The target is an ABM domain-containing protein from Rotaria sp. Silwood1.

Target sequence: MENILFAPLSFSIECVKDMSSDPNNDTVFIIGFSLPKHKIDEFPQDWFKATPYMSSCMGYKRATVYKVLDENAIFSFFNIAVWSSLDSWKQAIATEESKQAHAHQGYVDRTPFIGKQVN

Starting binder sequence: SQAAVARMELAYAKEHDLTPAQADSIRVSIAFLREILAGDGYFSEKEREGIRKAIPVYQEVLEIYDRRQQ

A model of the two together, with the target as the first chain:
């Protein structure tokens, strides 16, 4: 991982504010997206079709999508999302509304990571 | 895929000693991935298969770490 200069954390990331005292344990979800090169220009539009639903769900706080600049990387994009808990995210993604909101992403291979803010 | 990421982390662990914090991160990752497999929705069967393949690879990383602590 260290020998990949522009690996998953090469982006600017908005930090979750309250990690230092940690009385509020927001959960950070990071999803790496692998997709065919000819779909790169279409992906942001298809991803953002889910935002109206996801942003309305209990526990959602914010999300930002980043494009990976290294065209040889195994991921073309990352989404970094902040939720109040793992359970709130699990509830949001388990609905028929979520399925419909993500229906246009069939060409994407999604690799999930869970995280916490450091510092 | 998750399996590809896990294989890269295994390759790193064979050449470098992980810190305790890095090993804890692997344990957290395994627990999270098991939670995804226990649930339904969102991830396709192809994505879920990648997750299933990744877990034993991450477990091998932890086996390497544990041996080096002995």
């Amino acid at each position: 991982m260290e020998n990949i200069l522009f690996a998953p954390l090469s982006f600017s990331i908005e930090c979750v504010k309250d990690m230092s005292s940690d009385p509020n344990n927001d959960t950070v979800f990071i999803i790496g997206f692998s997709l065919p090169k000819h779909k790169i220009d279409e992906f942001p539009q298809d991803w953002f079709k889910a935002t109206p639903y996801m942003s309305s769900c209990m526990g959602y706080k914010r999300a930002t999508v980043y494009k990976v600049l290294d065209e040889n990387a195994i991921f073309s994009f990352f989404n970094i999302a902040v939720w109040s808990s793992l359970d709130s995210w699990k509830q949001a993604i388990a609905t028929e509304e979520s399925k419909q909101a993500h229906a246009h992403q069939g060409y994407v291979d999604r690799t999930p990571f869970i995280g916490k803010q450091v510092n | 895929s998750q399996a590809a990421v896990a294989r890269m982390e295994l390759a790193y662990a064979k050449e470098h000693d992980l810190t305790p914090a890095q090993a804890d991160s692997i344990r957290v990752s395994i627990a999270f991935l098991r939670e995804i497999l226990a649930g339904d929705g969102y991830f396709s069967e192809k994505e879920r298969e990648g997750i299933r393949k990744a877990i034993p690879v991450y477990q091998e990383v932890l086996e390497i770490y544990d041996r080096r602590q002995q």

All structures and outcomes here come from computation, not from measurements of binding.

Round 1 combined V5Y and Y42N, and the result was a far better predicted binder. In the binder's first helix, Val5 had rested against target Phe75 and Phe113. The larger Tyr5 kept both, reached Ile74 and hydrogen-bonded to the backbone of Phe6. In a binder loop, Tyr42 had lain against target Ile31, Ile93, His102 and Arg110. Asn42 retained the backbone hydrogen bond to Arg110, added a backbone link to Ile93, and hydrogen-bonded to Ser98, His102 and Arg110. An aromatic ring plausibly suited the first, hydrophobic site and a small amide the second, more polar one, though their shares of the gain were unresolved. This design became the parent sequence.

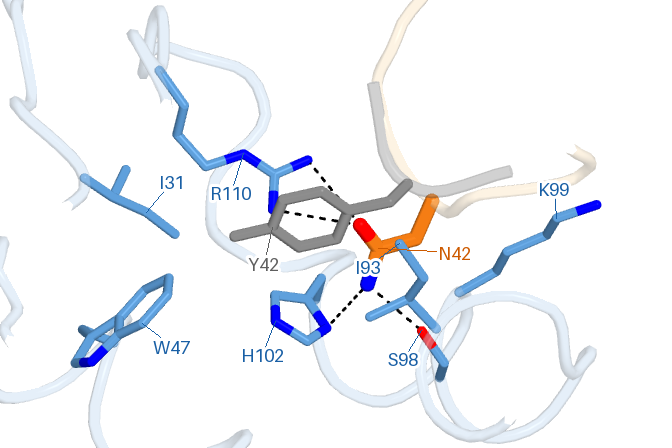
Y42N is shown with the old side chain in gray, the new one in orange and target residues, including Ile93, Ser98, His102 and Arg110, in blue. These views use one predicted model apiece and draw its polar contacts as dashes; some don't hold up in repeat predictions, and the text doesn't count them.

Round 2, with Y5I and F43Y, ranked far lower. The variant could not be placed reliably on the target, so its contacts were unknown. Isoleucine lacked the ring and hydroxyl of binder Tyr5, while tyrosine added a hydroxyl to the loop residue Phe43, which had nestled against target Trp89, Arg110 and Pro112. Either edit could have been responsible, and neither was kept.

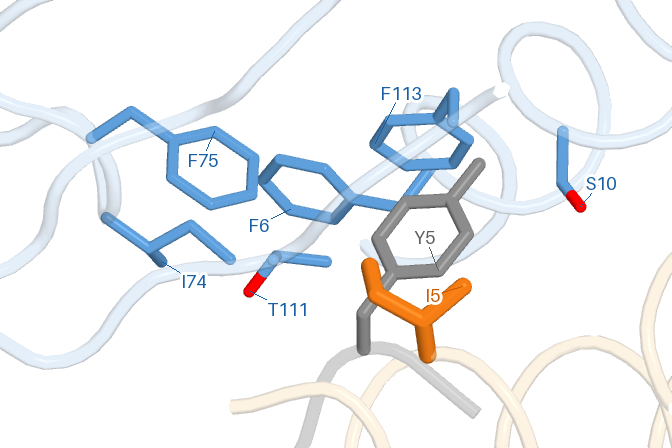
Y5I is shown near target Phe6, Ile74, Phe75 and Phe113.

Round 3 tested E47I alone, which was predicted to bind much more weakly. Glu47, in the binder's third helix, had formed a salt bridge with target Arg110 and a hydrogen bond to its backbone. Isoleucine could supply neither, and no dependable binding arrangement emerged. The glutamate was apparently valuable despite sitting near the like charge of target Asp109, and it stayed.

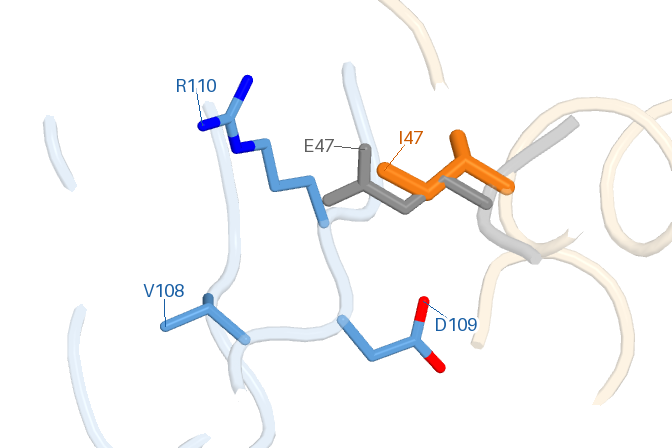
E47I is shown beside target Val108, Asp109 and Arg110.

In round 4, L33R gave a poorer predicted binder. Leu33, in the binder's second helix, had only grazed target Pro112, whereas Arg33 hydrogen-bonded to its backbone. Meanwhile, binder Ser1 and Gln2 lost their hydrogen bonds to target Thr111 and Pro112 and found new ones with Ser34 and Arg110. The added bond may not have paid for this rearrangement, and the edit was dropped.

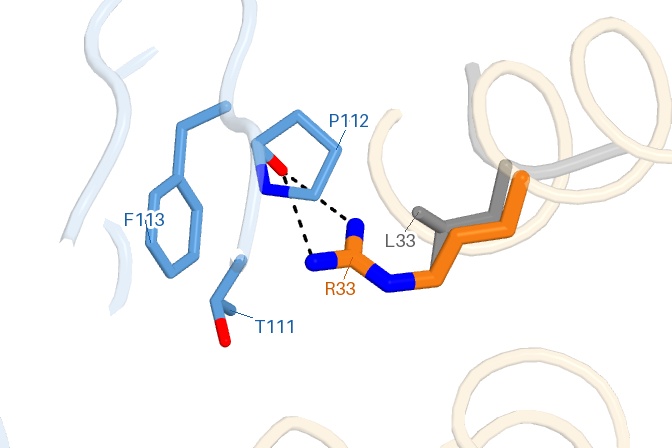
L33R is shown next to target Thr111, Pro112 and Phe113.

The V28I edit of round 5 left the ranking about where it was. Val28, in the binder's second helix, had leaned on target Ile13, while the slightly larger Ile28 only brushed Val16 and Ile114. Exchanging one modest hydrophobic contact for others seemed to matter little, and the parent sequence stood.

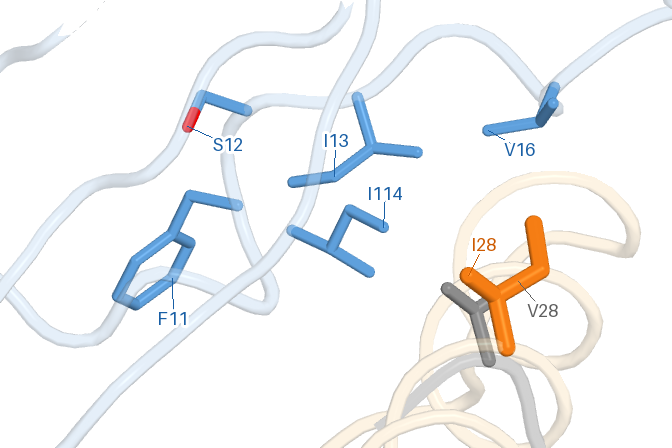
V28I is shown among target Ile13, Val16 and Ile114.

Round 6 paired S1R with E47Q and ranked much lower. Binder Ser1 had hydrogen-bonded through its backbone to target Thr111, and arginine brought bulk and charge to that end of the chain. Glutamine preserved the shape of binder Glu47 but not the charge needed for a salt bridge with target Arg110. That loss would fit round 3, but S1R could also have contributed, and the model was too uncertain to show new contacts. Both edits were discarded.

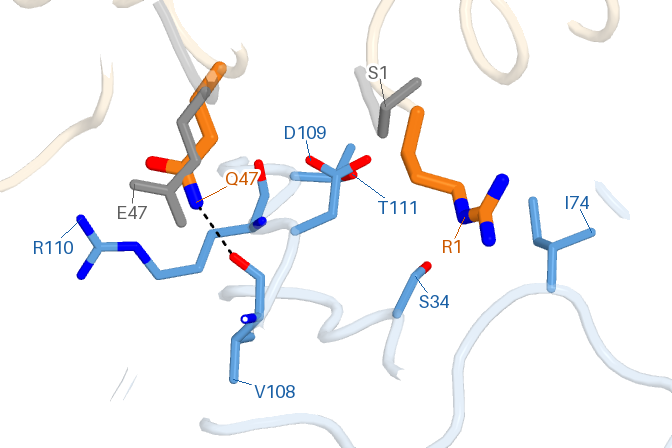
E47Q and S1R are shown with target Ser34, Asp109, Arg110 and Thr111.

With Q2G and E35H, round 7 produced a far poorer predicted binder. Binder Gln2 had lain against target Thr111 and hydrogen-bonded to it and to the Pro112 backbone. Glu35, in the second helix, had formed a salt bridge with target Lys90. Glycine removed the first side chain, and histidine, usually neutral, was a poor stand-in for the second. No trustworthy complex was obtained, and the pair was set aside.

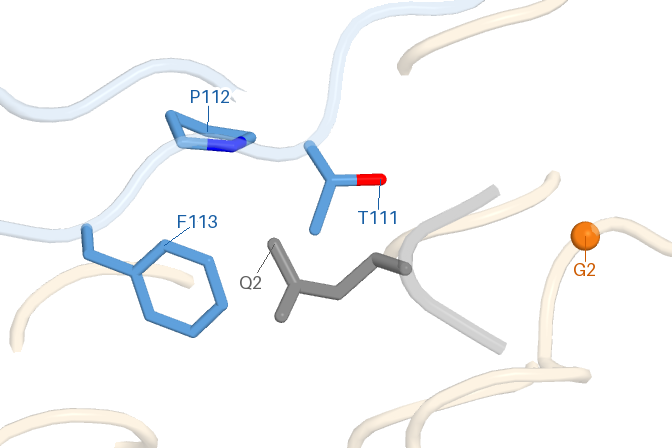
Q2G is shown near target Thr111, Pro112 and Phe113, with the variant laid onto the earlier design's pose.

Round 8 introduced Y5L and A13V, and predicted binding was much weaker. Binder Ala13, in the first helix, had made no consistent contact with the target, whereas Tyr5 had covered target Ile74, Phe75 and Phe113. The variant's position on the target was uncertain. As in round 2, an aliphatic side chain may have been unable to replace the ring, although an effect of Val13 on the helix was also possible. The parent sequence was retained.

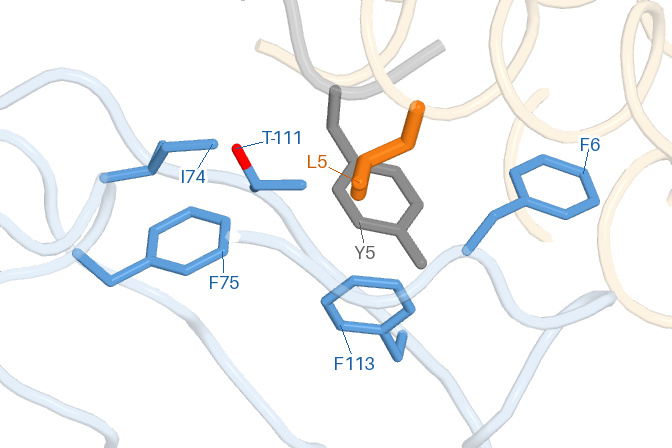
Y5L is shown with target Phe6, Ile74, Phe75 and Phe113.

Round 9 combined Q2G with K46R and ranked about level with the parent sequence. Binder Gly2 still made the backbone hydrogen bond to target Thr111. In the third helix, Lys46 had just reached target Asp109, while Arg46 hydrogen-bonded to the backbone of Gly106. Neither edit was carried forward. Unless Arg46 was compensating, the Gln2 side chain was dispensable, which made E35H the likelier cause of the drop in round 7.

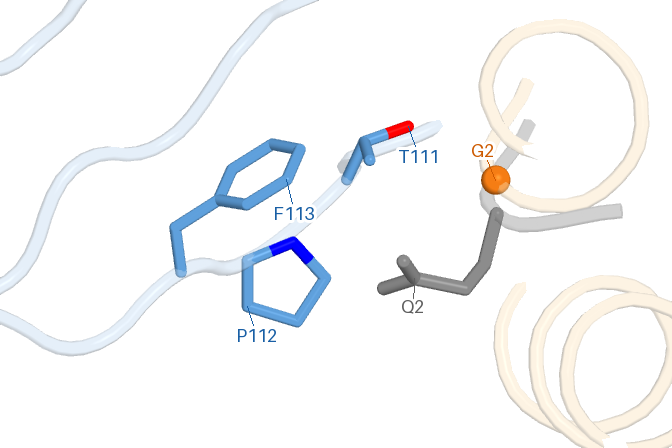
Q2G is shown beside target Thr111, Pro112 and Phe113.

F32I, the only edit in round 10, ranked far lower. From the binder's second helix, Phe32 had filled a hydrophobic site formed by target Phe29, Leu86, Trp89, Pro112, Phe113 and Ile114. With isoleucine there, the prediction did not settle on a reliable complex. Hydrophobicity alone was evidently insufficient, probably because the site needed the reach and flat face of a ring. Phe32 stayed.

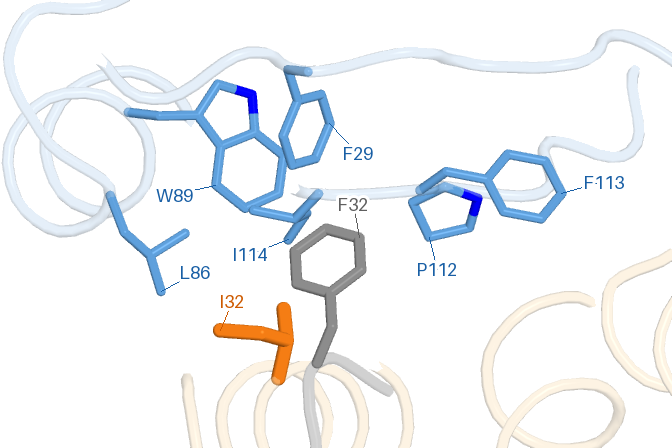
F32I is shown among target Phe29, Leu86, Trp89, Pro112, Phe113 and Ile114.

Round 11 made the edits Y5V and S25A, giving a much poorer predicted binder. The restored binder Val5 still touched target Phe75 and Phe113 but lost Ile74 and the hydrogen bond to Phe6. In the second helix, Ala25 gave up the faint contacts of Ser25 with target Ser10 and Phe11. Binder Ser1 and Met8 also lost contacts. This supported a role for Tyr5 in the round 1 gain without isolating it, and the variant was dropped.

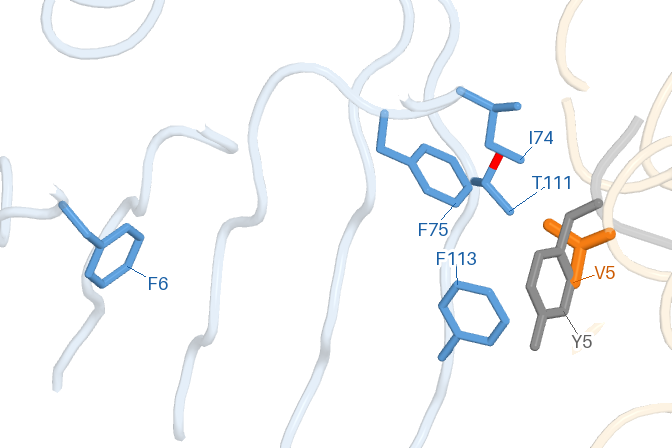
Y5V is shown near target Phe6, Ile74, Phe75 and Phe113.

In round 12, I51M was predicted to bind more tightly. In the parent sequence, Ile51 of the third helix had only skimmed target Pro112, whereas Met51 settled against it. The longer, more flexible side chain probably reached the proline ring more easily, enough to outweigh a lost contact between binder Met8 and target Phe6. This design became the new parent sequence.

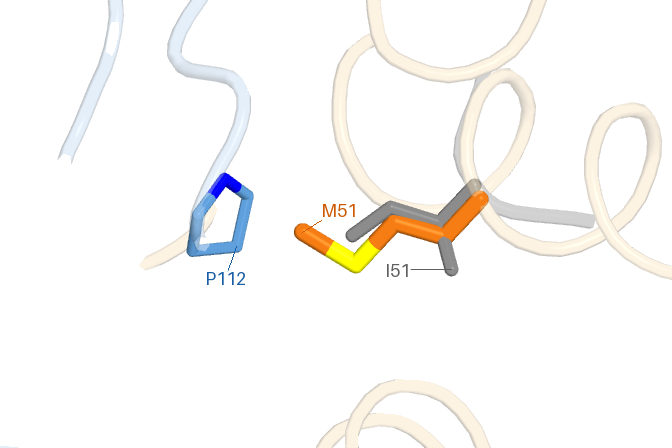
I51M is shown against target Pro112.

Round 13, carrying V28I and D40E, made no appreciable difference to the ranking. Binder Ile28 traded the contact with target Ile13 for a light touch on Ile114. In the binder loop, Glu40 remained at the fringe of target Ile93 and Ala94, just as Asp40 had, and the longer acid found no charged partner. Neither edit was adopted.

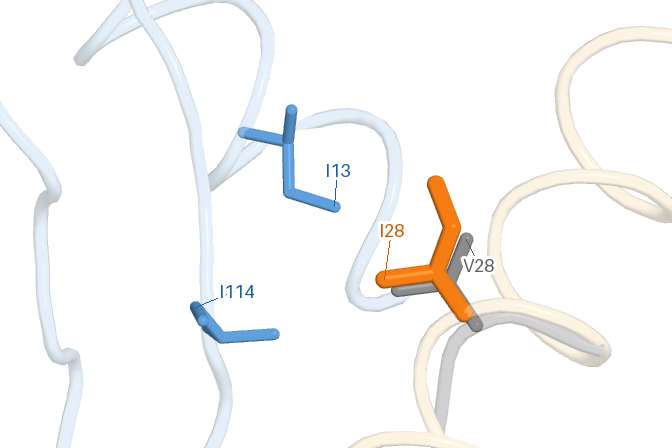
V28I is shown with target Ile13 and Ile114.

Round 14 brought together Q2E and F32I, and the design ranked far lower. Glutamate placed a negative charge at binder position 2, near target Thr111 and Pro112, while isoleucine again removed the Phe32 ring from its hydrophobic site. No credible docked structure resulted. Because F32I alone had caused a large drop, little could be learned about Q2E, and both were rejected.

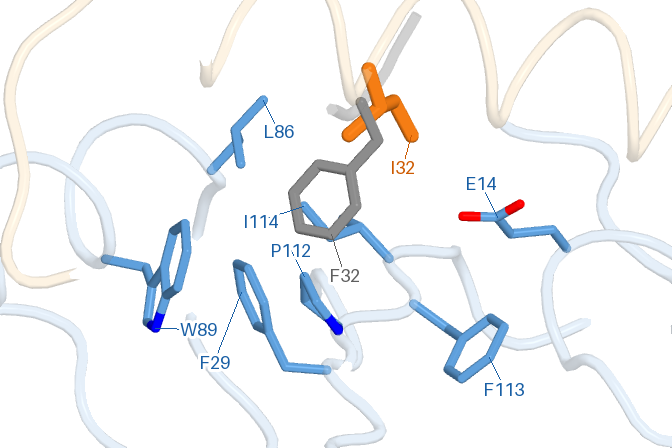
F32I is shown with target residues including Phe29, Leu86, Trp89 and Pro112.

The L33I and Y58K edits of round 15 yielded a poorer predicted binder. Binder Leu33 had been in marginal contact with target Pro112, and Tyr58, in the third helix, with target Phe113. Neither replacement touched the target consistently. Such small losses did not clearly explain the result, though the original residues may have helped hold the binder's helices together. The parent sequence was unchanged.

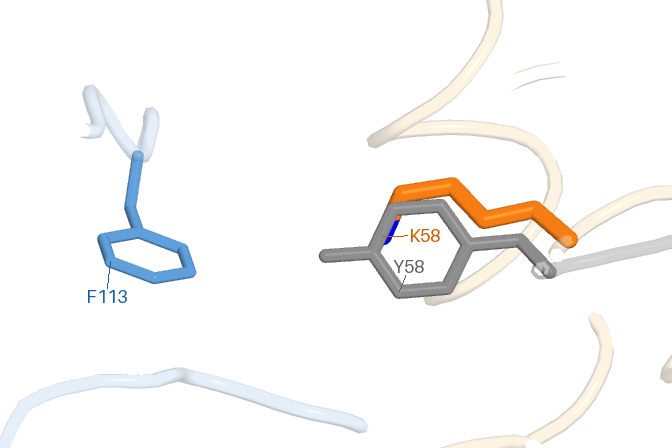
Y58K is shown near target Phe113.

For round 16, V28I and D66E left predicted binding essentially unchanged. This time binder Ile28 rested on target Val16 in place of Ile13. Position 66, in the binder's third helix, stayed clear of the target with either acid. Valine and isoleucine again looked interchangeable at position 28, and the edits were not kept.

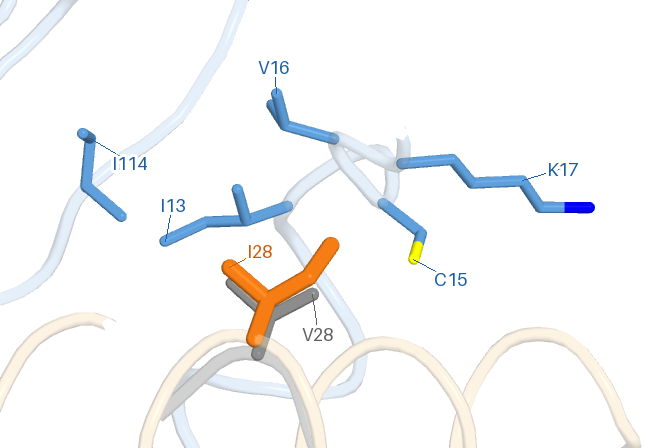
V28I is shown among target Ile13, Val16 and Ile114.

Round 17 joined E9Q with N42Y and was predicted to bind far more weakly. In the binder's first helix, Gln9 merely swapped a slight contact with target Pro8 for one with Phe6. The restored Tyr42 lay against target Trp89, Ile93, His102 and Arg110 and kept the backbone bond to Arg110. However, it lost the backbone link to Ile93 and the side-chain hydrogen bonds that Asn42 had made to His102 and Arg110. Those losses were the likelier cause, although E9Q was not tested separately. The variant was discarded.

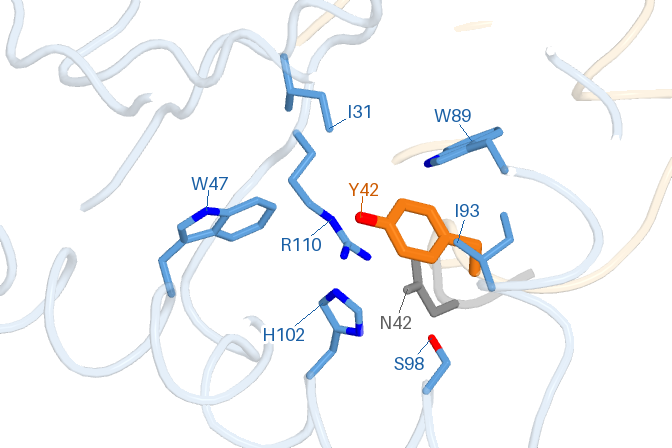
N42Y is shown with target Trp89, Ile93, Ser98, His102 and Arg110.

In round 18, S1Y alone ranked much lower, with no reliable placement on the target. Binder Ser1 had bonded to target Thr111 through its backbone, which tyrosine could in principle also have done, so the contact itself did not explain the drop. A bulky side chain may have crowded this end of the binder, as arginine might have in round 6. Ser1 was retained.

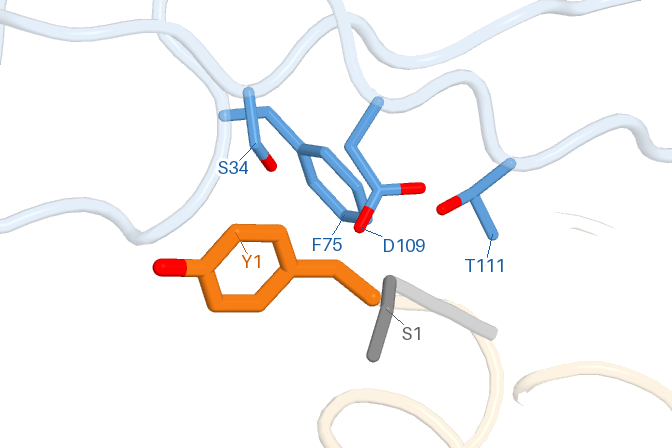
S1Y is shown near target Ser34, Phe75, Asp109 and Thr111.

The best design was the one from round 12, carrying V5Y, Y42N and I51M. It ranked far higher than the starting binder and had a confidently predicted interface.

Final binder sequence: SQAAYARMELAYAKEHDLTPAQADSIRVSIAFLREILAGDGNFSEKEREGMRKAIPVYQEVLEIYDRRQQ

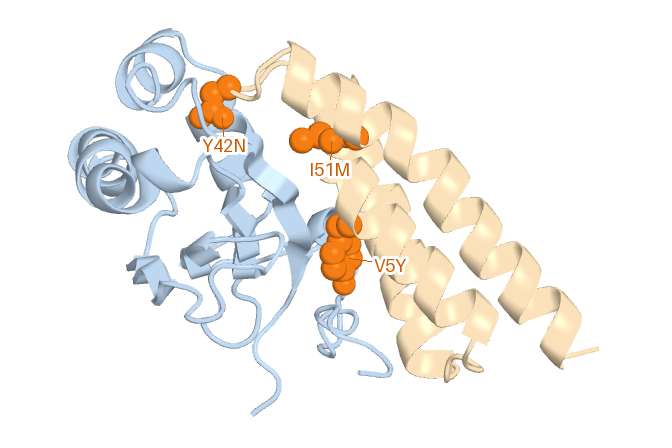
The whole final complex is shown with the target in pale blue, the binder in pale orange and the side chains that differ from the start as orange spheres.

For this target, the predictions favored a binder that covered the strand from Asp109 to Ile114 and the surfaces beside it. Hydrophobic contact rested on a phenylalanine at binder position 32, against target Phe29, Leu86 and Trp89, and probably on a tyrosine at position 5, against target Ile74, Phe75 and Phe113. Methionine was preferred to isoleucine at position 51, where it joined binder Phe32, Ile36 and Phe43 around target Pro112.

On the polar side, the predictions favored glutamate at binder position 47, paired with target Arg110. With less direct evidence, they also favored asparagine at position 42, hydrogen-bonding to target His102 and Arg110, and glutamate at position 35, facing target Lys90. A small residue appeared to suit position 1, beside target Thr111.

The changes to avoid, by these predictions, were aliphatic replacements for the rings at binder positions 5 and 32, loss of the acids at 35 and 47, bulk at 1 or 42, and arginine at 33. The conservative swaps tried at positions 28, 40, 46 and 66 offered no predicted advantage.